Client: An aspartate juts from a helix at this site, just beyond a stretch of small and hydrophobic side chains. The target is an ArsR family transcriptional regulator, and the binder is a helical miniprotein of 74 residues.

Target sequence: MRQAVTQEELEEAAGMFAALADPARLKILLRLGPGEMSVSDLTDALGEKLTTVSARLKVLYGARLVGRMRRGKQVFYHLADDHVMALVASAVDHACEDH

Starting binder: SRRAARLEIAEIYLIYLGLADRAGKEKEFNEGAREILQRFRRRLRRAESEEEFERLVEEFEREMERLLEEALAQ

Co-folded model of the target and the binder:
């Protein structure tokens, strides 16, 4: 028996869109598209302070848009799953539509 | 479907753009990639079968790979 969308699921979805409503956070998601990156790799690539990038990753992690894993002594971030890339790609594709 | 193929093309483009960006070659890559992306969007709008959709997606990825290789060689 298939379950209807719950209020909790709607709230989680809304939280995901709220976390996406920032170009800087979108850029982090795009940077993670090809694969995982450490916080230090992201700061080097973005040219921003570690604390700024860490704060943005915290927002994305809380919204379940990214996951993280320990690899040796470092923590790496990755897109949570293929749905995140599809969501971002759809939004960017729509924004860049050529009429 | 056409919608699925369009999404796949967008995903492929962003993945390769990200790879180029990681190598410091985003500008070089994107100079050609944007034009190719728009061309494939037009071809996809004209396509009429699932076989055509699949062929366009495969061809688009080969083009992105070629452009990435060219950008990295610079």
């Amino acid at each position: 028996m298939r379950q209807a969308v719950t209020q909790e699921e709607l709230e989680e979805a809304a939280g995901m869109f709220a976390a996406l409503a920032d170009p800087a956070r979108l850029k982090i998601l795009l940077r993670l598209g090809p694969g995982e990156m450490s916080v230090s790799d992201l700061t080097d690539a973005l040219g921003e302070k570690l604390t700024t990038v860490s704060a943005r990753l915290k927002v994305l992690y809380g919204a379940r848009l990214v996951g993280r894993m320990r690899r040796g002594k470092q923590v790496f971030y990755h897109l949570a799953d293929d749905h995140v890339m599809a969501l971002v790609a759809s939004a960017v594709d729509h924004a860049c539509e050529d009429h | 479907s056409r919608r699925a193929a369009r999404l796949e093309i967008a995903e492929i483009y962003l993945i390769y753009l990200g790879l180029a960006d990681r190598a410091g070659k985003e500008k070089e890559f994107n100079e050609g990639a944007r034009e190719i992306l728009q061309r494939f969007r037009r071809r996809l709008r004209r396509a009429e079968s699932e076989e055509e959709f699949e062929r366009l997606v495969e061809e688009f990825e080969r083009e992105m790979e070629r452009l990435l290789e060219e950008a990295l060689a610079q």

How do they fit together?

Consultant: All structures and binding effects here are computed estimates, with no experiment behind them. That aspartate, target Asp93, forms salt bridges with binder Arg6 and Arg41. The binder's first helix runs past target Ala89 and Leu30 toward Arg31 and the Pore34-free edge of the helix, where the Pro34 loop begins. The starting binder is our initial reference, and each mutant is made from and compared with the best design so far.

Client: What does phenylalanine in place of Leu7 do in the binder's first helix?

Consultant: It is predicted to be very harmful. The leucine rests against target Ala89 and Ser90, whereas the mutant has no reliable placement. A rigid ring may be too bulky so close to the target helix.

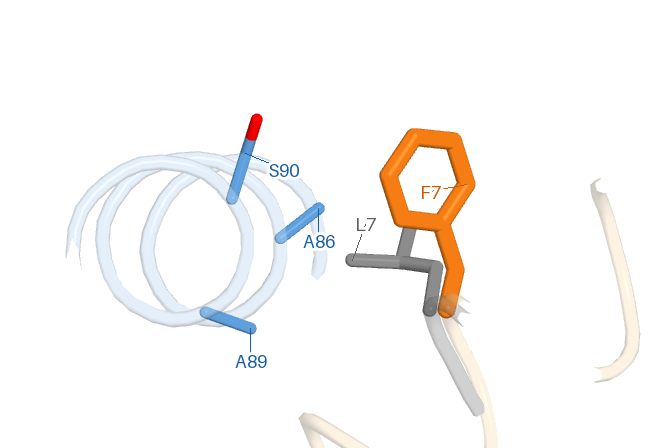
Phenylalanine (orange) in place of binder Leu7 (gray), with target Ala86, Ala89 and Ser90 (blue). These views use one predicted model apiece and draw its polar contacts as dashes; some don't hold up in repeat predictions, and the text doesn't count them.

Client: And aspartate in place of Leu14, with serine in place of Asp21?

Consultant: This pair is predicted to be very harmful too. Leu14 fits among target Leu30, Ala89 and Val92, and Asp21 pairs with target Arg31. The mutant's position is uncertain. Burying a charge in a hydrophobic patch and losing a salt bridge could each be costly.

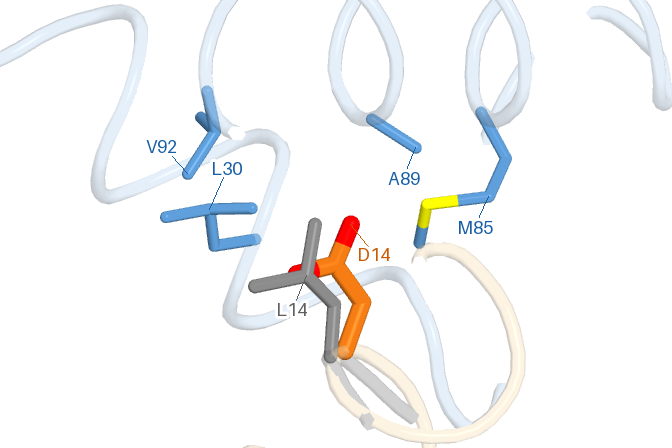
Aspartate in place of binder Leu14, overlaid on the reference pose beside target Leu30, Ala89 and Val92.

Client: How about valine in place of Leu19, lysine in place of Arg22 and asparagine in place of Arg41?

Consultant: Together they are predicted to be very harmful. In the reference, Leu19 touches target Pro34, Arg22 hydrogen bonds to the backbone of target Arg31 and Gly35, and Arg41 reaches from the second helix to target Asp93 and Cys96. No convincing complex emerges for the mutant. Lysine may fail to reproduce arginine's spread of hydrogen bonds, but the blame cannot be divided.

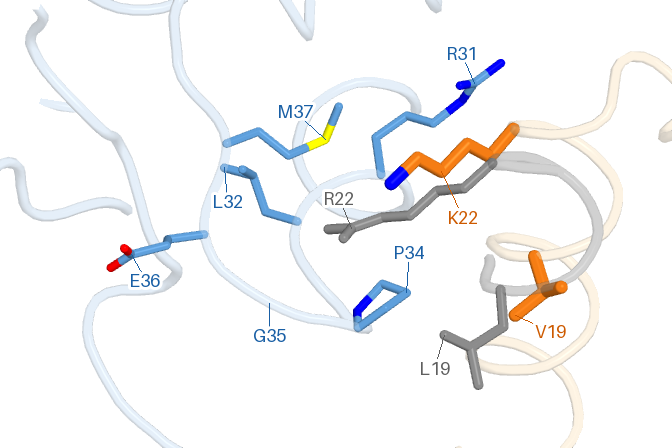
Lysine in place of binder Arg22 and valine in place of Leu19, with target Arg31, Pro34, Gly35 and Met37.

Client: What of phenylalanine in place of Glu11, plus leucine in place of Gly18?

Consultant: The combination is predicted to be severely harmful. Glu11 lies against target Ala86 and Ala89, while Gly18 only grazes target Pro34. The new contacts cannot be trusted, though added bulk at either position could hold the helix away.

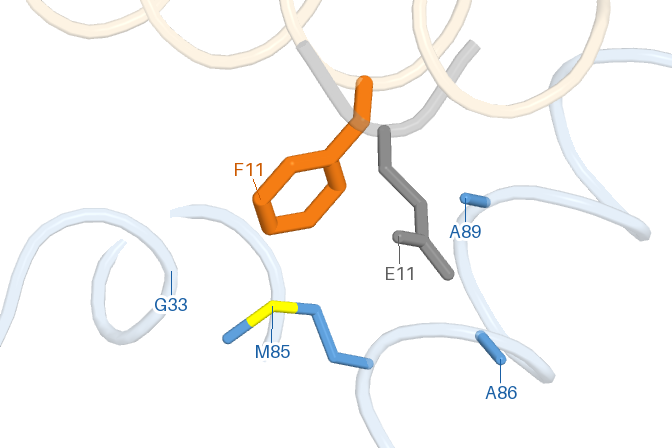
Phenylalanine in place of binder Glu11, near target Met85, Ala86 and Ala89.

Client: What happens with isoleucine in place of Arg6?

Consultant: That replacement is predicted to be harmful. Arg6 forms a salt bridge with target Asp93, which isoleucine cannot do. This loss may be why the mutant has no well-defined position.

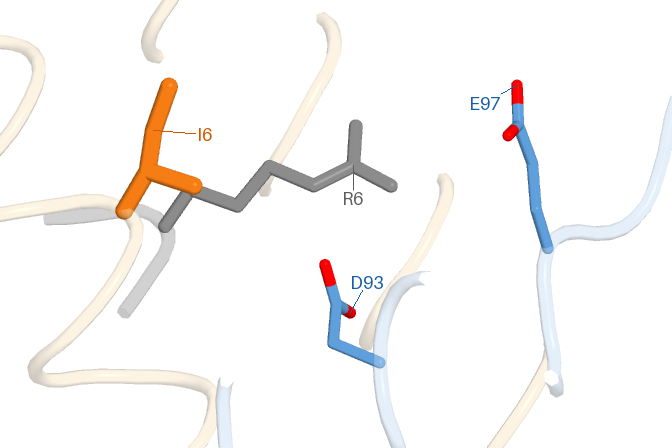
Isoleucine in place of binder Arg6, with target Asp93 and Glu97.

Client: And tyrosine in place of Arg6?

Consultant: Tyrosine is also predicted to be harmful, and its placement is unclear. It offers length and a hydroxyl but no positive charge, which suggests that charge matters opposite target Asp93.

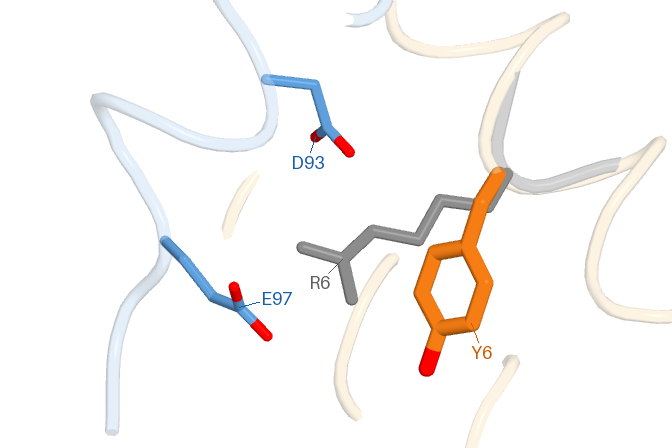
Tyrosine in place of binder Arg6, overlaid on the reference pose near target Asp93 and Glu97.

Client: How does threonine in place of Leu14 fare alongside alanine in place of Gly18?

Consultant: They are predicted to be harmless, leaving things about level, so the reference stays. Thr14 meets target Met85 instead of Leu30, Ala89 and Val92, and Ala18 settles against target Pro34. Binder Leu7 loses its hold on target Ala89 and Ser90, but gains elsewhere, including a salt bridge from binder Asp21 to target Lys27, may compensate.

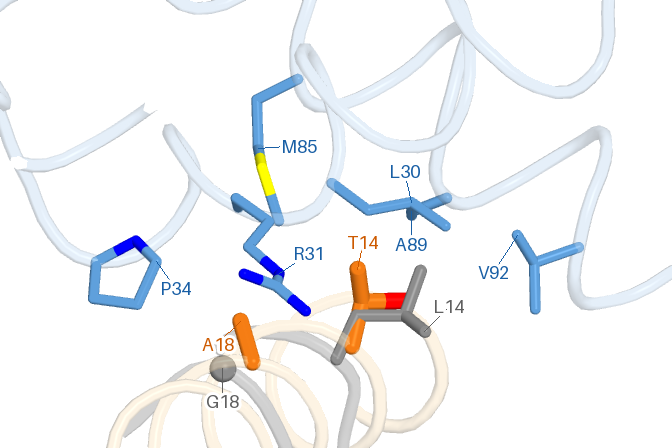
Threonine in place of binder Leu14 and alanine in place of Gly18, with target Leu30, Pro34, Met85, Ala89 and Val92.

Client: Suppose we have glutamine in place of Arg6, phenylalanine in place of Glu11 and valine in place of Gly18?

Consultant: That set is predicted to be very harmful, with no dependable arrangement on the target. It removes a charge facing target Asp93 while adding bulk near target Ala86 and Pro34. Any of these could contribute.

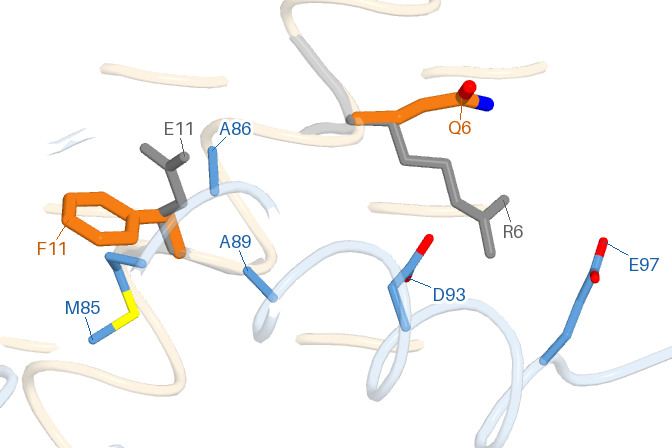
Phenylalanine in place of binder Glu11 and glutamine in place of Arg6, overlaid on the reference pose with target Ala86, Ala89 and Asp93.

Client: What about asparagine in place of Asp21?

Consultant: Small as it looks, this replacement is predicted to be very harmful. Asparagine keeps the shape but drops the charge that pairs with target Arg31, probably offering little in return. Where the mutant sits is unresolved.

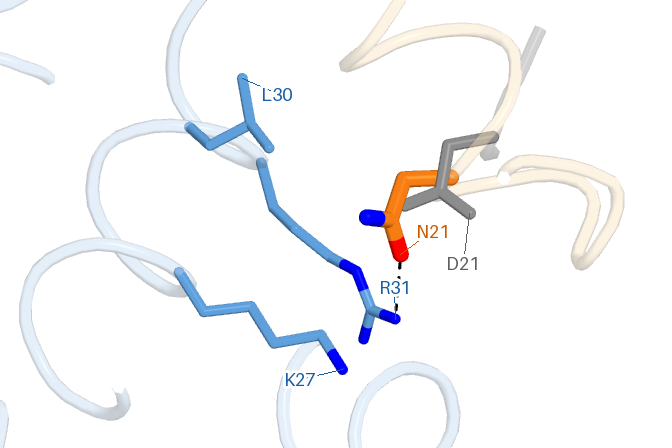
Asparagine in place of binder Asp21, with target Lys27, Leu30 and Arg31.

Client: And methionine in place of Asp21?

Consultant: Methionine is predicted to be helpful, and this mutant becomes the reference. The salt bridge goes here too, but Met21 lies across target Lys27, Leu30 and Arg31, and binder Ala10 gains contact with target Ala89. Lysine and arginine have long hydrocarbon stems, so a flexible hydrophobic partner can plausibly more than repay the lost charge pair.

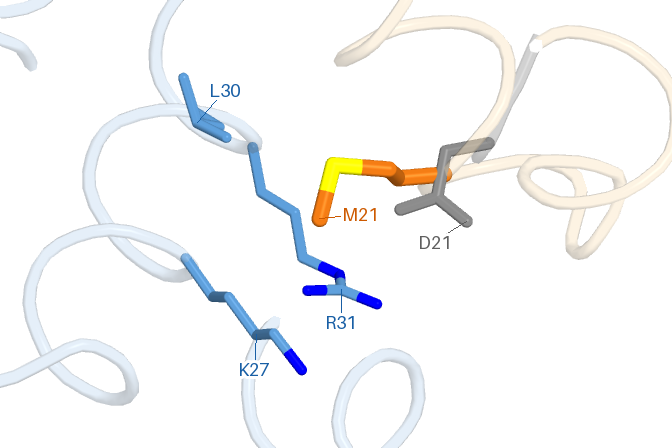
Methionine in place of binder Asp21, with target Lys27, Leu30 and Arg31.

Client: From there, what do methionine in place of Glu11 and threonine in place of Met21 do?

Consultant: They are predicted to be very harmful, so neither is kept. Met11 adds target Met85 to the Ala86 and Ala89 contacts, but Thr21 reaches only target Arg31, and binder Ile15 parts from target Gly33. Threonine may be too short to cover Lys27 and Leu30 on the target, although its effect is not isolated.

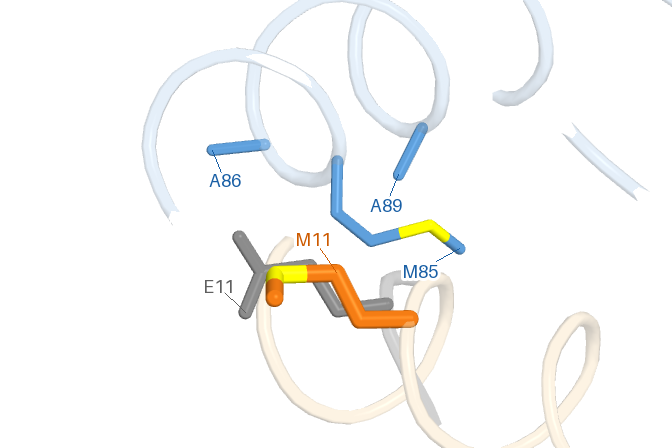
Methionine in place of binder Glu11, with target Met85, Ala86 and Ala89.

Client: How about lysine in place of Glu11, tyrosine in place of Leu19 and lysine in place of Leu37?

Consultant: This trio is predicted to be helpful, and all of it passes into the reference. Lys11 forms a salt bridge with target Asp82, keeps Ala86 and trades Ala89 for Met85. Tyr19 leans on target Pro34 as leucine does, while Lys37, in the second helix, just brushes target Cys96. The new charge pair is an attractive explanation, but neighboring contacts shift too, and no replacement can take sole credit.

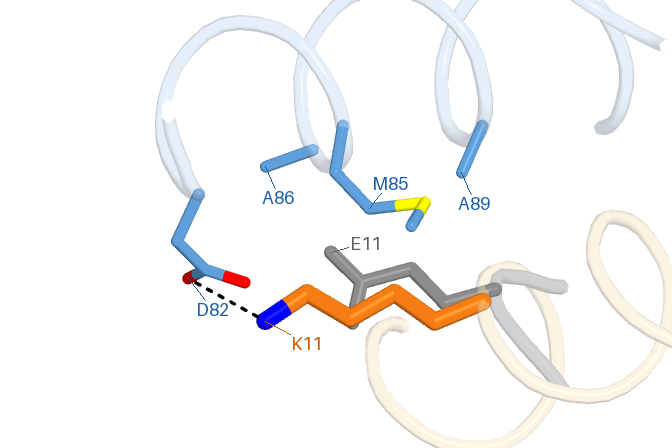
Lysine in place of binder Glu11, with target Asp82, Met85, Ala86 and Ala89.

Client: What follows from valine in place of Leu14 and arginine in place of Glu31?

Consultant: The pair is predicted to be helpful and gives us a new reference. Val14 keeps target Leu30 and Ala89 and touches Val92, where the preceding reference's leucine touches Val88. Binder Arg41 gains a hydrogen bond to the backbone of target Asp93. Binder position 31, in the second helix, has no lasting target contact either way. Valine may let the helices seat better, though an indirect effect of the arginine remains possible.

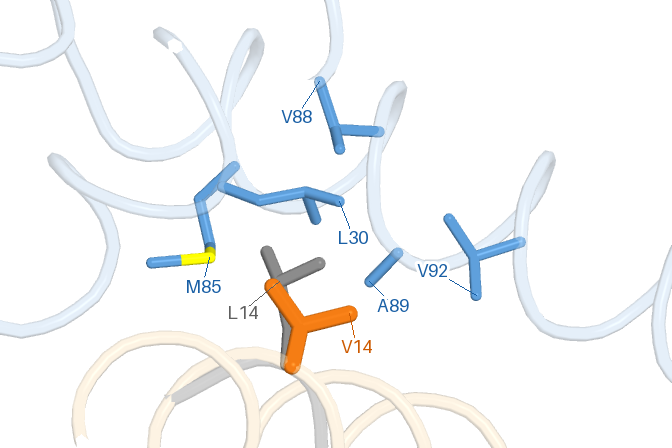
Valine in place of binder Leu14, with target Leu30, Val88, Ala89 and Val92.

Client: And phenylalanine in place of Ala10, with leucine in place of Arg22?

Consultant: These are predicted to be very harmful, leaving no credible docking. Ala10 sits close against target Ala89 and Asp93, where a ring may not fit. Leucine's side chain also cannot supply the hydrogen bonds that Arg22 gives the target backbone.

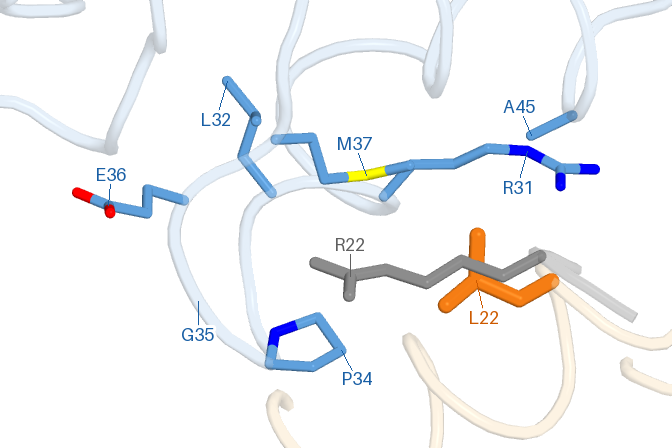
Leucine in place of binder Arg22, with target Arg31, Pro34, Gly35 and Met37.

Client: What about alanine in place of Arg3, glutamate in place of Arg46 and alanine in place of Leu67?

Consultant: They are predicted to be harmless but bring no gain, and the reference stands. These positions, one on each binder helix, make no sustained contact with the target before or after.

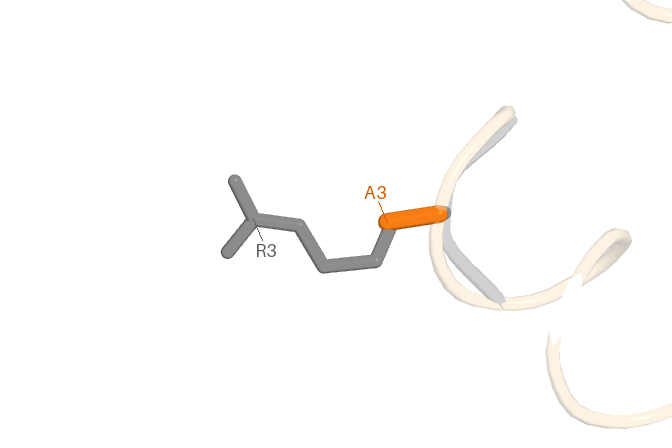
Alanine in place of binder Arg3, with no target residue near enough to show.

Client: And glutamate in place of Arg39, with arginine in place of Glu61?

Consultant: Reversing these charges is predicted to be harmless, with essentially no change, so it is not adopted. Neither the old nor the new side chains, on the second and third helices, steadily engage the target.

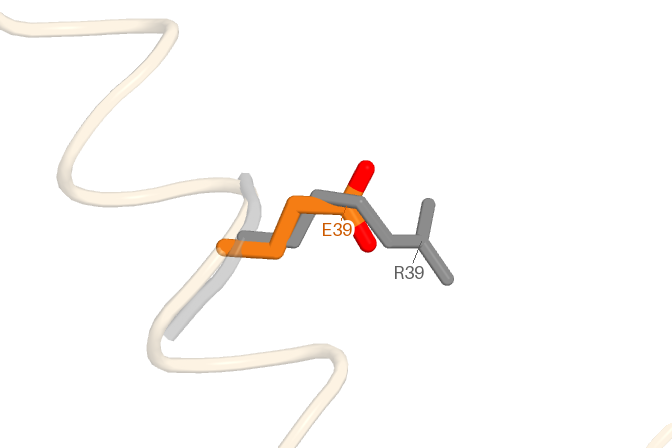
Glutamate in place of binder Arg39, with no target residue close enough to appear.

Client: How do glycine in place of Ile15, valine in place of Leu17 and asparagine in place of Arg41 fare?

Consultant: As a group they are predicted to be harmful and are not kept. Gly15 only skims target Met85, where isoleucine packs, and Val17 loses a faint contact with target Leu30. Asn41 gives up the salt bridge and hydrogen bond to target Asp93, along with the Glu97 contact. Binder Lys37 pairs with that aspartate instead, apparently without making up the losses.

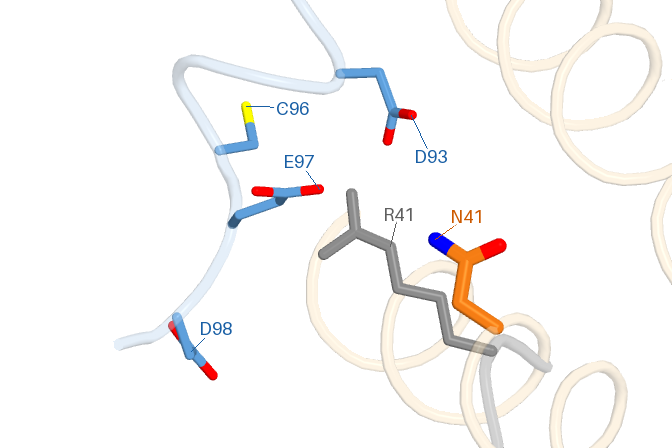
Asparagine in place of binder Arg41, with target Asp93, Cys96, Glu97 and Asp98.

Client: Which design comes out best overall?

Consultant: The one carrying Lys11, Val14, Tyr19, Met21, Arg31 and Lys37. It is predicted to be far better than the start, with a confidently modeled interface.

Its sequence: SRRAARLEIAKIYVIYLGYAMRAGKEKEFNRGAREIKQRFRRRLRRAESEEEFERLVEEFEREMERLLEEALAQ

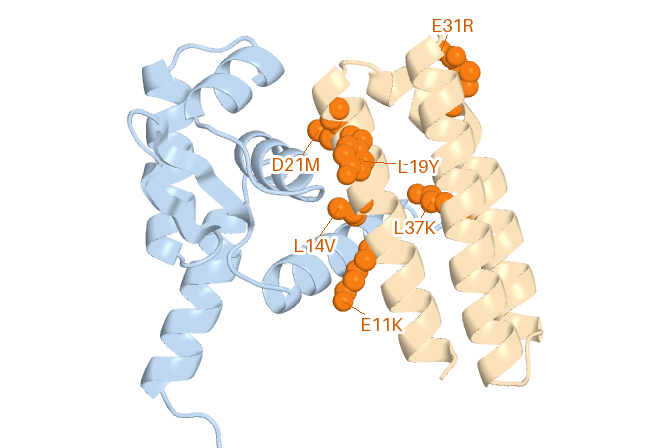
The whole final complex, with the target pale blue, the binder pale orange and side chains that differ from the start as orange spheres.

Client: So what does this target want from a binder?

Consultant: The predictions favor a compact hydrophobic center bordered by positive charges. Binder Arg6 and Arg41 face target Asp93 and Glu97, binder Lys11 faces target Asp82, and binder Arg22 donates hydrogen bonds to the backbone around target Pro34, on which binder Tyr19 rests. In between, binder Leu7, Ala10, Val14 and Ile15 cover target Leu30 and the helix face from Met85 to Val92. At binder position 21, long, flexible methionine does best among the residues tried.

They argue against phenylalanine at binder position 7, an uncharged residue at 6 and a short neutral polar one at 21. With less certainty, because those replacements come in groups, they also disfavor rings at 10 and 11, anything larger than alanine at 18, a negative charge at 14 and giving up the arginines at 22 and 41.